Reading the interface between an antibody and a bacterial regulator

A glycine just past the end of a helix leaves a patch of backbone unshielded on the target, a transcriptional regulator from Sphingomonadaceae. The binder facing it is an antibody Fv. All structures here are computed, and effects on binding are inferred from them, not measured.

Target: MAQDDQAPIAAHALQLALKAAGDNQSELARVCGCSQGAVWQMLNKPQPRLSHLYVLKVEQAYGIPRHLLRPDIYPRPIEAVQTDQVQAA

Starting binder: VH: QVQLQQSGPELVKPGASVKISCKASGYTFTDDYISWVKQRPGEGPEWIGRIYPSDGSASSTGKFKDKATLTADKSSNTAYIHLSSLTSEDSAVYFCARSTRIRGMRYWGQGTTLTVSS VL: DIQMTQSPASLSASVGEAVTITCRLSENVFYVLAWYQQKQGKSPQLLVYRASNLKEGVPSRFSGSGSGTQFSLKINSLQPEDFGTYYCQHLLIVPFTFGGGTKLEIK

Structure prediction before any mutation:
């Protein structure tokens, strides 16, 4: 996936996380274990994305896959049937 | 070799509570979620929620938040669903399943039939 | 909650034919969709995860495709053991809802 395609995906996944938090930045901050100001900063960057520090917490709380939250860090898993290997979650 | 063995059928009166067990074997119980599904006769499956046995964190749909409580006991490799204030609408088969997030519900228990009858 | 619509709701086909079942969603779920087969009186069994990956041991006559809001499950060369009900499920965000099902009957 090209770098430019990853930015819209990550921005969308961050908006899904905010929606899951009831559009409440303080609630998303609680889930992440960070300040509301940190959430505000992530949302207001030119290319919004969830900080790598919070990816697994958001995935656990809301179900949003890490590969969508940060596709630049967590590439989509390789298809196990095609590689003769079983791919973990 | 992965196996999820559920407790047997339950016949209960309205207003009672029931606890259905799901004993896991053949894998490390704390590695994956246990998800729960309700299926009424003639209907499709309905996702209830999931629990992460490693830390006991659980999430469920809003529909089930006052109906179902999910727990797990790491020492016995067993997940539980506790259903309270039972009505005839709770009569269904309840399934547990080992699930990972994007690989779906990979291994299923055999199901537990709950009948709520006056 | 993400709305999921399976079509057709039921179909009949002969052994050896190919069939396609579709799942449409109200929101983009990217690639995170699974397909299950359920035989009467049994638990559902996973067939396909992440839109197109076959679970280990599933016959290659099954294939999944699609992304975003529309997905398909194709069964080539139907066998007698393929009849039952098929369900899609998204895995994007809780709740992980299922489709309404497609009942496949073998003539």
């Amino acid at each position: 996936m090209a770098q430019d395609d990853q930015a819209p995906i990550a921005a969308h996944a961050l908006q899904l996380a905010l929606k899951a938090a009831g559009d409440n930045q303080s609630e998303l901050a609680r889930v992440c274990g960070c300040s509301q100001g940190a959430v505000w900063q992530m949302l207001n960057k030119p290319q919004p994305r969830l900080s790598h520090l919070y990816v697994l917490k958001v995935e656990q709380a809301y179900g949003i896959p890490r590969h969508l939250l940060r596709p630049d860090i967590y590439p989509r898993p390789i298809e196990a049937v095609q590689t003769d290997q079983v791919q973990a979650a | 070799q992965v196996q999820l063995q559920q407790s047997g059928p339950e016949l209960v009166k309205p207003g009672a509570s029931v606890k259905i067990s799901c004993k896991a074997s053949g894998y490390t119980f704390t590695d994956d979620y246990i998800s729960w599904v309700k299926q009424r006769p003639g209907e499709g499956p309905e996702w209830i929620g999931r629990i992460y046995p490693s830390d006991g964190s659980a999430s469920s749909t809003g529909k089930f938040k006052d109906k179902a409580t999910l727990t797990a006991d790491k020492s016995s490799n067993t997940a539980y669903i506790h259903l309270s204030s039972l009505t005839s609408e709770d009569s269904a088969v309840y399934f547990c399943a080992r699930s990972t997030r994007i690989r779906g519900m990979r291994y299923w228990g055999q199901g537990t039939t709950l009948t709520v009858s006056s | 909650d993400i709305q999921m619509t399976q079509s057709p709701a039921s179909l009949s086909a002969s052994v050896g034919e190919a069939v396609t079942i579709t799942c449409r969603l109200s929101e983009n779920v990217f690639y995170v969709l699974a397909w299950y087969q359920q035989k009467q009186g049994k638990s559902p069994q996973l067939l396909v995860y992440r839109a197109s990956n076959l679970k280990e041991g599933v016959p290659s006559r099954f294939s999944g495709s699609g992304s975003g809001t529309q997905f398909s499950l194709k069964i080539n060369s139907l066998q007698p053991e393929d009849f039952g009900t098929y369900y899609c499920q998204h895995l994007l965000i809780v709740p992980f809802t299922f489709g309404g099902g497609t009942k496949l009957e073998i003539k």

Numbering runs sequentially along each chain, and binder residues are marked heavy or light. At the start, the heavy chain meets target Glu59, Gln60, Gly63, Pro65 and Pro77, while the light chain spreads from the helix bearing target Leu16, across Tyr62 and Gly63, to Glu79. Each round alters the template, the best design so far, and is judged against it.

Round 1. What verdict would you give asparagine in place of light Phe96? Prediction: unfavourable; binding goes down. The phenylalanine, in CDR-L3, lies against target Gly63, and the variant has no reliable pose. A small amide probably cannot cover the glycine's backbone as a flat ring does.

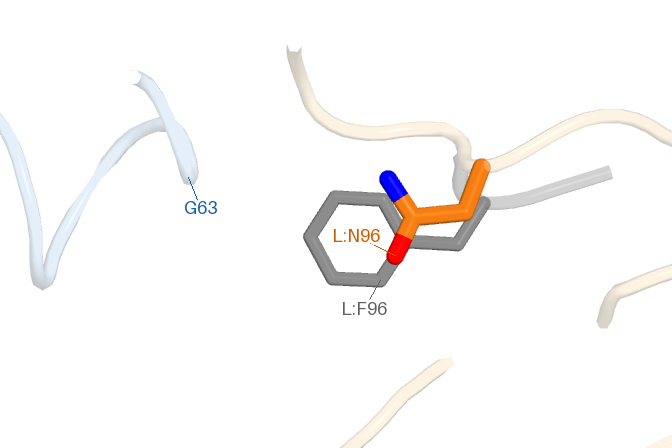
Asparagine in place of light Phe96 beside target Gly63, with the old side chain gray, the new one orange and target residues blue. Each close-up shows one of several predicted models, with close polar atoms joined by dashes; only those that persist from model to model count as bonds in the text.

Round 2. Does proline in place of light Tyr31 impair predicted binding? Prediction: yes, binding is impaired. This CDR-L1 tyrosine rests on target Arg76, whose flat, charged tip suits an aromatic partner. With proline the complex is uncertain, perhaps because the ring is gone or the loop's backbone is constrained.

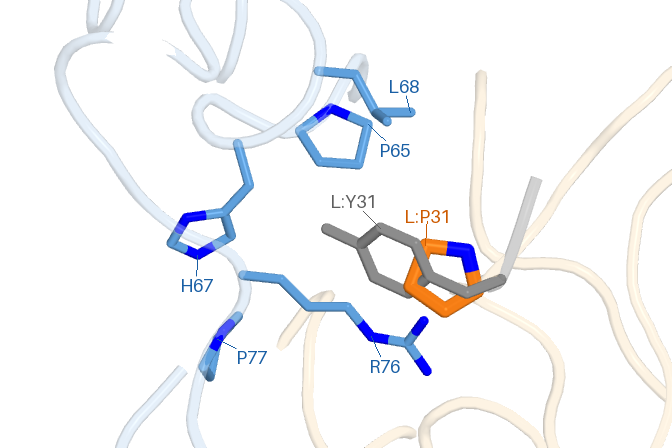
Proline in place of light Tyr31, overlaid on the template's pose near target Leu68 and Arg76.

Round 3. Rate histidine in place of light Val94 as positive, negative or null for predicted affinity. Prediction: positive, most likely. Like valine, this CDR-L3 histidine packs against target Tyr62 and bonds to it backbone to backbone, but it also reaches Gly63. That wider coverage may explain the gain. Elsewhere, light Val32 meets target Leu68, and light Tyr49 and light Arg50 make polar contacts with target Glu79, while heavy Arg50 loses its hydrogen bond to the target's Gln60 backbone. Light His94 enters the template.

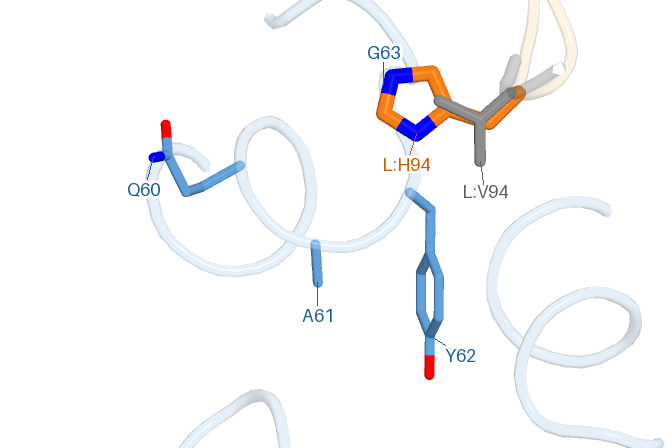
Histidine in place of light Val94, beside target Tyr62 and Gly63.

Round 4. Would swapping the template for a variant with arginine in place of light Leu92 improve our hit? Prediction: no, a large setback. The CDR-L3 leucine makes a hydrophobic contact with target Leu16, and no trustworthy pose emerges without it. A long, charged side chain seems ill suited to that nonpolar surface.

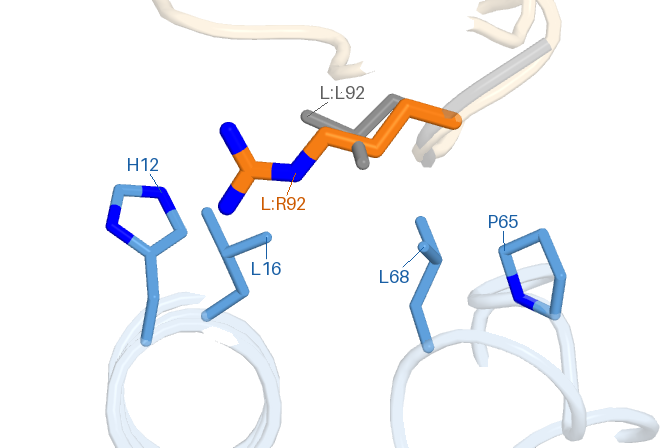
Arginine in place of light Leu92, overlaid on the template's pose near target His12, Leu16 and Leu68.

Round 5. Does tyrosine in place of light Phe96 reduce predicted affinity? Prediction: no, affinity seems to increase. The ring still covers target Gly63 and now also hydrogen-bonds to its backbone. Given the asparagine result, a polar group appears useful here when a ring carries it into position. Light Tyr96 is kept.

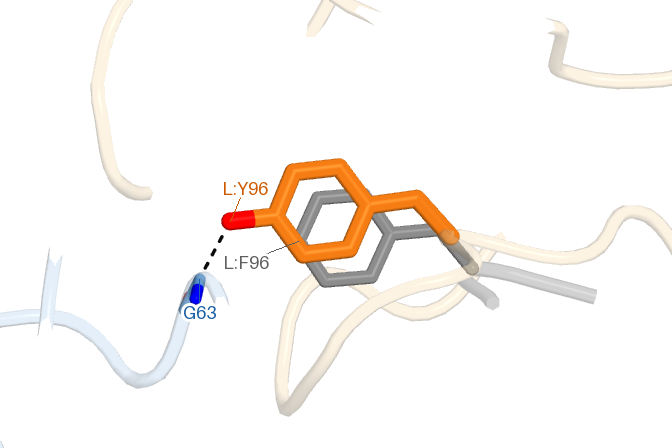
Tyrosine in place of light Phe96, beside target Gly63.

Round 6. What verdict would you give phenylalanine in place of heavy Arg101 with threonine in place of heavy Ile102? Prediction: very unfavourable; binding falls sharply. In the template's CDR-H3, the arginine forms a salt bridge with target Glu59, though close to the like charge of target Arg66. The isoleucine nestles against target Pro65, His67 and Pro77. The variant cannot be placed with confidence, and either lost charge pairing or reduced hydrophobic surface could be responsible.

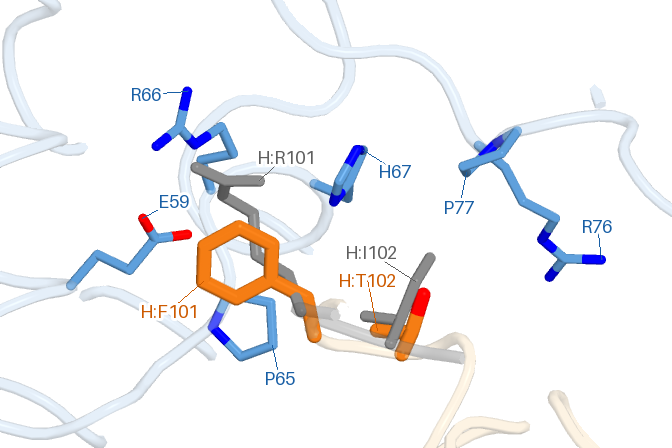
Phenylalanine and threonine in place of heavy Arg101 and Ile102, overlaid on the template's pose near target Glu59, Pro65 and Arg66.

Round 7. Does asparagine in place of heavy Arg101 impair predicted binding? Prediction: no, it improves binding. A hydrogen bond to target Glu59 replaces the salt bridge, and the positive charge beside target Arg66 disappears. A neutral amide plausibly satisfies the acid without repelling its basic neighbour. Although light Glu27 loses its salt bridge to target Lys19, heavy Asn101 goes forward.

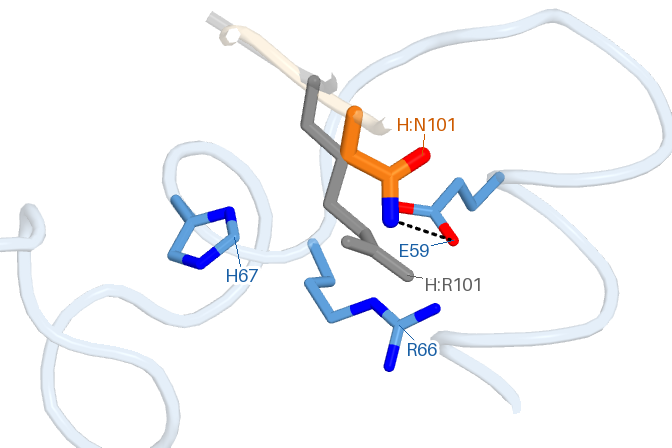
Asparagine in place of heavy Arg101, with target Glu59, Arg66 and His67.

Round 8. Rate phenylalanine in place of both light Tyr31 and light Leu91 for predicted affinity. Prediction: strongly negative, most likely. Light Phe31 touches target Leu68 and Arg76 just as the tyrosine does, and light Phe91 in CDR-L3, like the leucine, only grazes target Gly63 and Pro65. Yet the binder shifts on the target. These contacts explain neither the loss nor which change causes it.

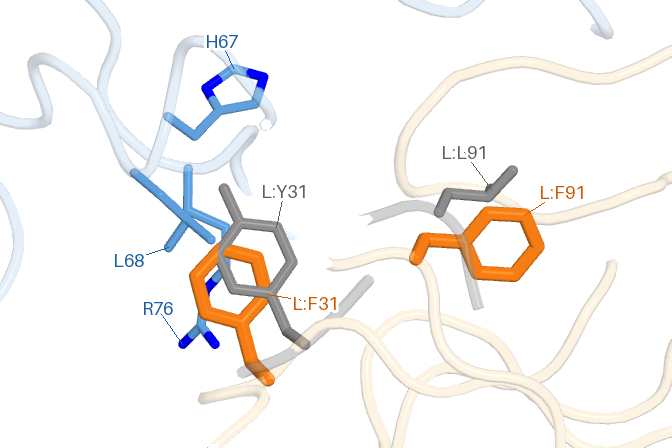
Phenylalanine in place of light Tyr31 and Leu91, with target His67, Leu68 and Arg76.

Round 9. Would phenylalanine in place of heavy Asn101, with valine in place of heavy Ile102, improve our hit? Prediction: no, a major setback. No dependable pose is found. Phenylalanine cannot supply asparagine's hydrogen bond to target Glu59, and valine offers less surface to target Pro65, His67 and Pro77. Both variants with heavy Phe101 fare badly, but both also alter heavy Ile102, so the cause stays open.

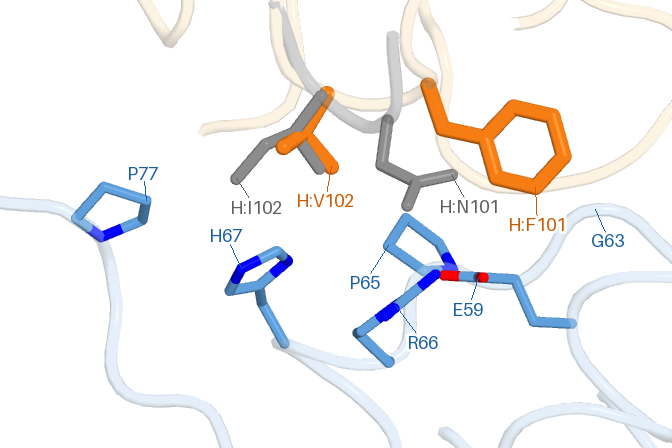
Phenylalanine and valine in place of heavy Asn101 and Ile102, overlaid on the template's pose near target Glu59, Pro65 and Pro77.

Round 10. Does glutamine in place of light Tyr96 reduce predicted affinity? Prediction: yes, affinity seems to drop steeply. Tyrosine's packing and hydrogen bond at target Gly63 vanish, glutamine finds no lasting partner, and the pose moves. Heavy Asn101 gains contact with target Pro65 and light Glu27 pairs again with target Lys19, without making up the loss. Once more, an amide appears unable to replace the ring.

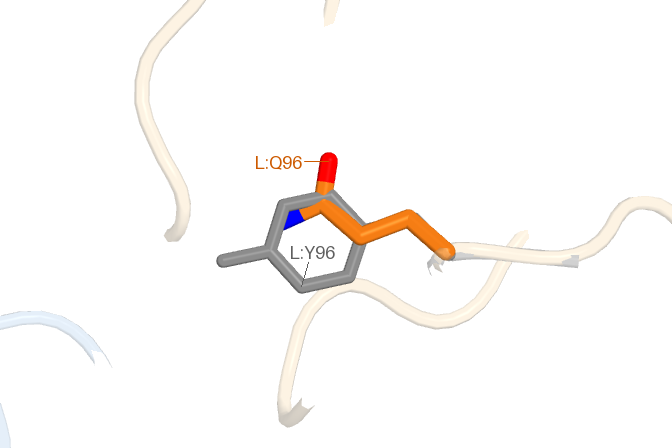
Glutamine in place of light Tyr96, with the old binder overlaid on the new pose and no target residue near enough to draw.

Round 11. What verdict would you give tyrosine in place of light Leu92? Prediction: very unfavourable; binding goes far down. Leucine's fit against target Leu16 gives way to an unresolved pose. Since arginine also fares badly, this spot may need a compact aliphatic side chain, with little room for anything larger.

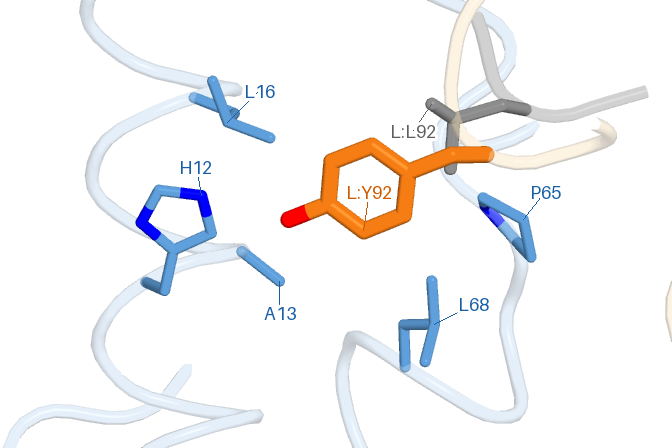
Tyrosine in place of light Leu92, near target His12, Ala13 and Leu16.

Round 12. Does glutamine in place of light Tyr31, with leucine in place of light Tyr96, impair predicted binding? Prediction: yes, severely. The template holds one ring against target Leu68 and Arg76 and another against target Gly63. The variant has neither, and no credible pose. This agrees with earlier ring removals at each position, though the shares cannot be separated.

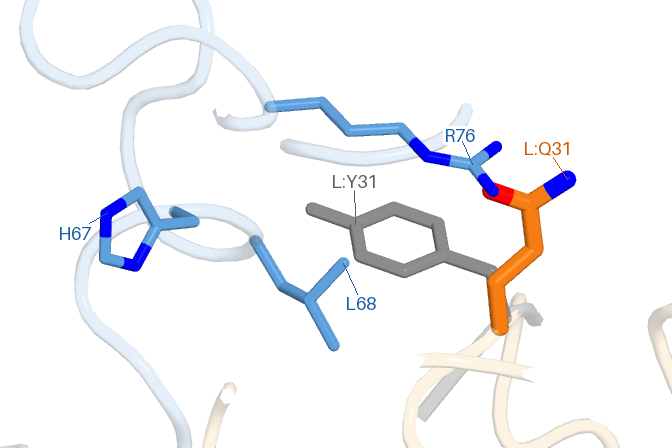
Glutamine in place of light Tyr31, overlaid on the template's pose near target His67, Leu68 and Arg76.

Round 13. Rate aspartate in place of heavy Tyr33, with tyrosine in place of heavy Arg106, for predicted affinity. Prediction: positive, most likely. The old CDR-H1 tyrosine merely brushes target Glu59 and Gln60, and the aspartate keeps no regular contact. Heavy position 106, in CDR-H3, has none before or after. The benefit may be indirect, as heavy Asn101 now packs against target Pro65 and light Glu27 regains target Lys19. Those contacts also appear in round 10, however, so they are an incomplete explanation. Both changes join the template.

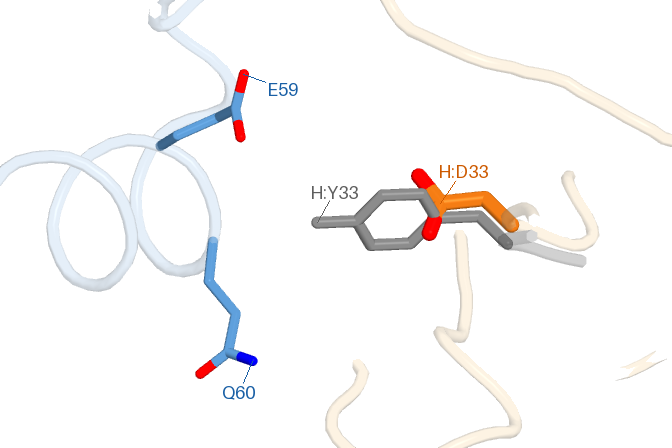
Aspartate in place of heavy Tyr33, with target Glu59 and Gln60.

Round 14. Would tyrosine in place of heavy Asp33, with threonine in place of heavy Asp55, improve our hit? Prediction: no, a large setback. The restored tyrosine only skims target Gln60, and threonine in CDR-H2 fails to keep aspartate's hydrogen bond to that glutamine. Heavy Asn101 trades packing on target Pro65 for Glu59, and heavy Arg50 bonds to the Glu59 backbone. The lost Gln60 bond may matter, but neither change is isolated.

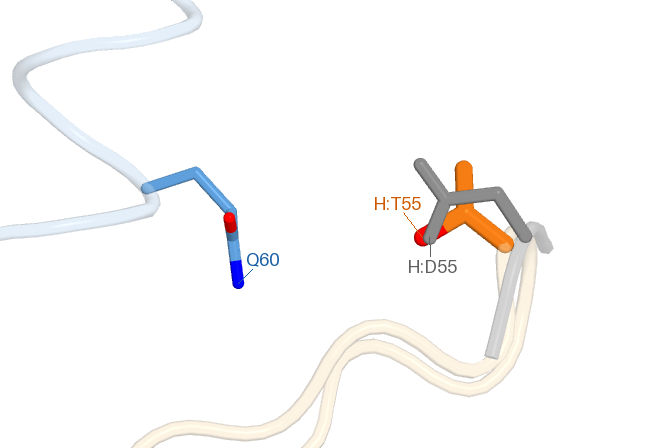
Threonine in place of heavy Asp55, beside target Gln60.

Round 15. Does tyrosine in place of heavy Asp33, with leucine in place of heavy Arg50, reduce predicted affinity? Prediction: yes, affinity seems to fall greatly. The aspartate has no stable hold on the target, and the CDR-H2 arginine hardly reaches target Gln60, yet replacing them leaves the pose undetermined. Direct contacts do not account for this.

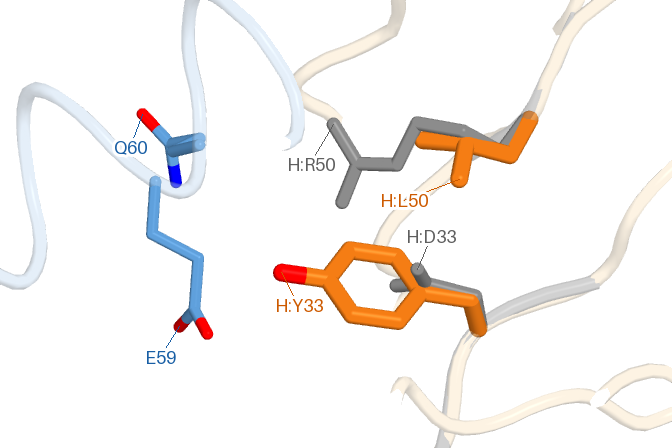
Tyrosine and leucine in place of heavy Asp33 and Arg50, overlaid on the template's pose near target Glu59 and Gln60.

Round 16. What verdict would you give leucine in place of heavy Arg50 alone? Prediction: very unfavourable; binding drops sharply. Arginine's glancing contact with target Gln60 is gone, leucine makes no consistent contact, and the binder docks differently. So large an effect suggests that this position influences how neighbouring binder residues sit.

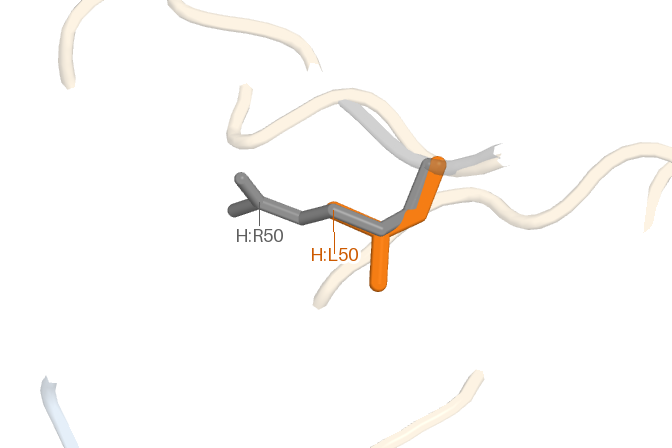
Leucine in place of heavy Arg50, with the old binder overlaid on the new pose and no target residue near enough to draw.

Round 17. Does leucine in place of heavy Arg50, with threonine in place of heavy Asp55, impair predicted binding? Prediction: no, it improves binding. Leucine again stays clear of the target, but threonine now takes over aspartate's hydrogen bond to target Gln60. Heavy Tyr52 packs against that glutamine as heavy Ser57 lets go. Since leucine alone does badly, the changes seem interdependent. Perhaps removing a positive and a negative charge together preserves the loop's balance, where removing only one, as in rounds 14 to 16, upsets it. Both are kept.

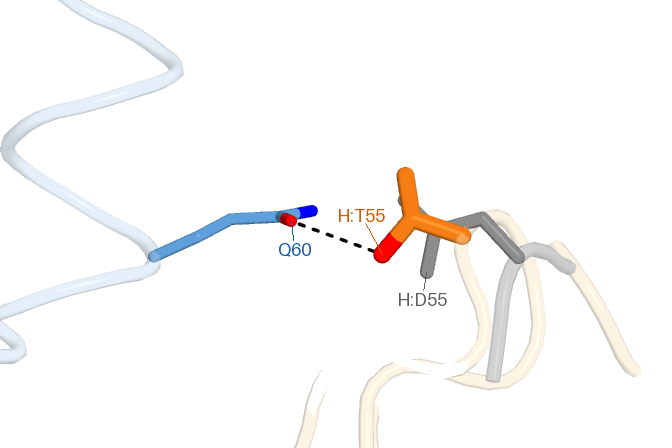
Threonine in place of heavy Asp55, shown with target Gln60.

This design is the best overall, with a confidently modelled interface and predicted binding far better than the start. It carries heavy Asp33, Leu50, Thr55, Asn101 and Tyr106, and light His94 and Tyr96.

Final binder: VH: QVQLQQSGPELVKPGASVKISCKASGYTFTDDDISWVKQRPGEGPEWIGLIYPSTGSASSTGKFKDKATLTADKSSNTAYIHLSSLTSEDSAVYFCARSTNIRGMYYWGQGTTLTVSS VL: DIQMTQSPASLSASVGEAVTITCRLSENVFYVLAWYQQKQGKSPQLLVYRASNLKEGVPSRFSGSGSGTQFSLKINSLQPEDFGTYYCQHLLIHPYTFGGGTKLEIK

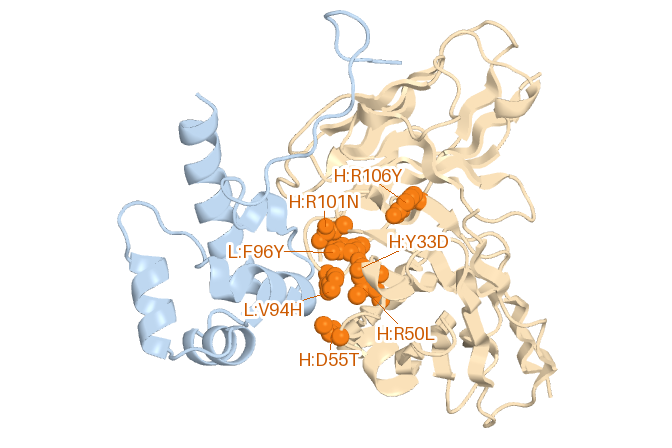
The final complex, with the target pale blue, the binder pale orange and side chains that differ from the start as orange spheres.

The predictions favour rings over target Tyr62 and Gly63: histidine at light 94, keeping its backbone bond, and tyrosine at light 96, bonding to the glycine. They favour leucine at light 92 against target Leu16, and retain light Tyr31 against target Leu68 and Arg76 and heavy Ile102 against target His67 and Pro77. Light Phe30 and Ile93 supply further hydrophobic packing, though neither is varied.

On the polar side, the predictions favour a neutral hydrogen-bond donor at heavy 101, where target Glu59 lies near Arg66. Target Gln60 is served by heavy Tyr52 and Thr55, with that threonine and heavy Leu50 adopted as a pair. The models argue against amides at light 96, large or charged residues at light 92, proline at light 31, and replacing heavy Arg50 with leucine on its own.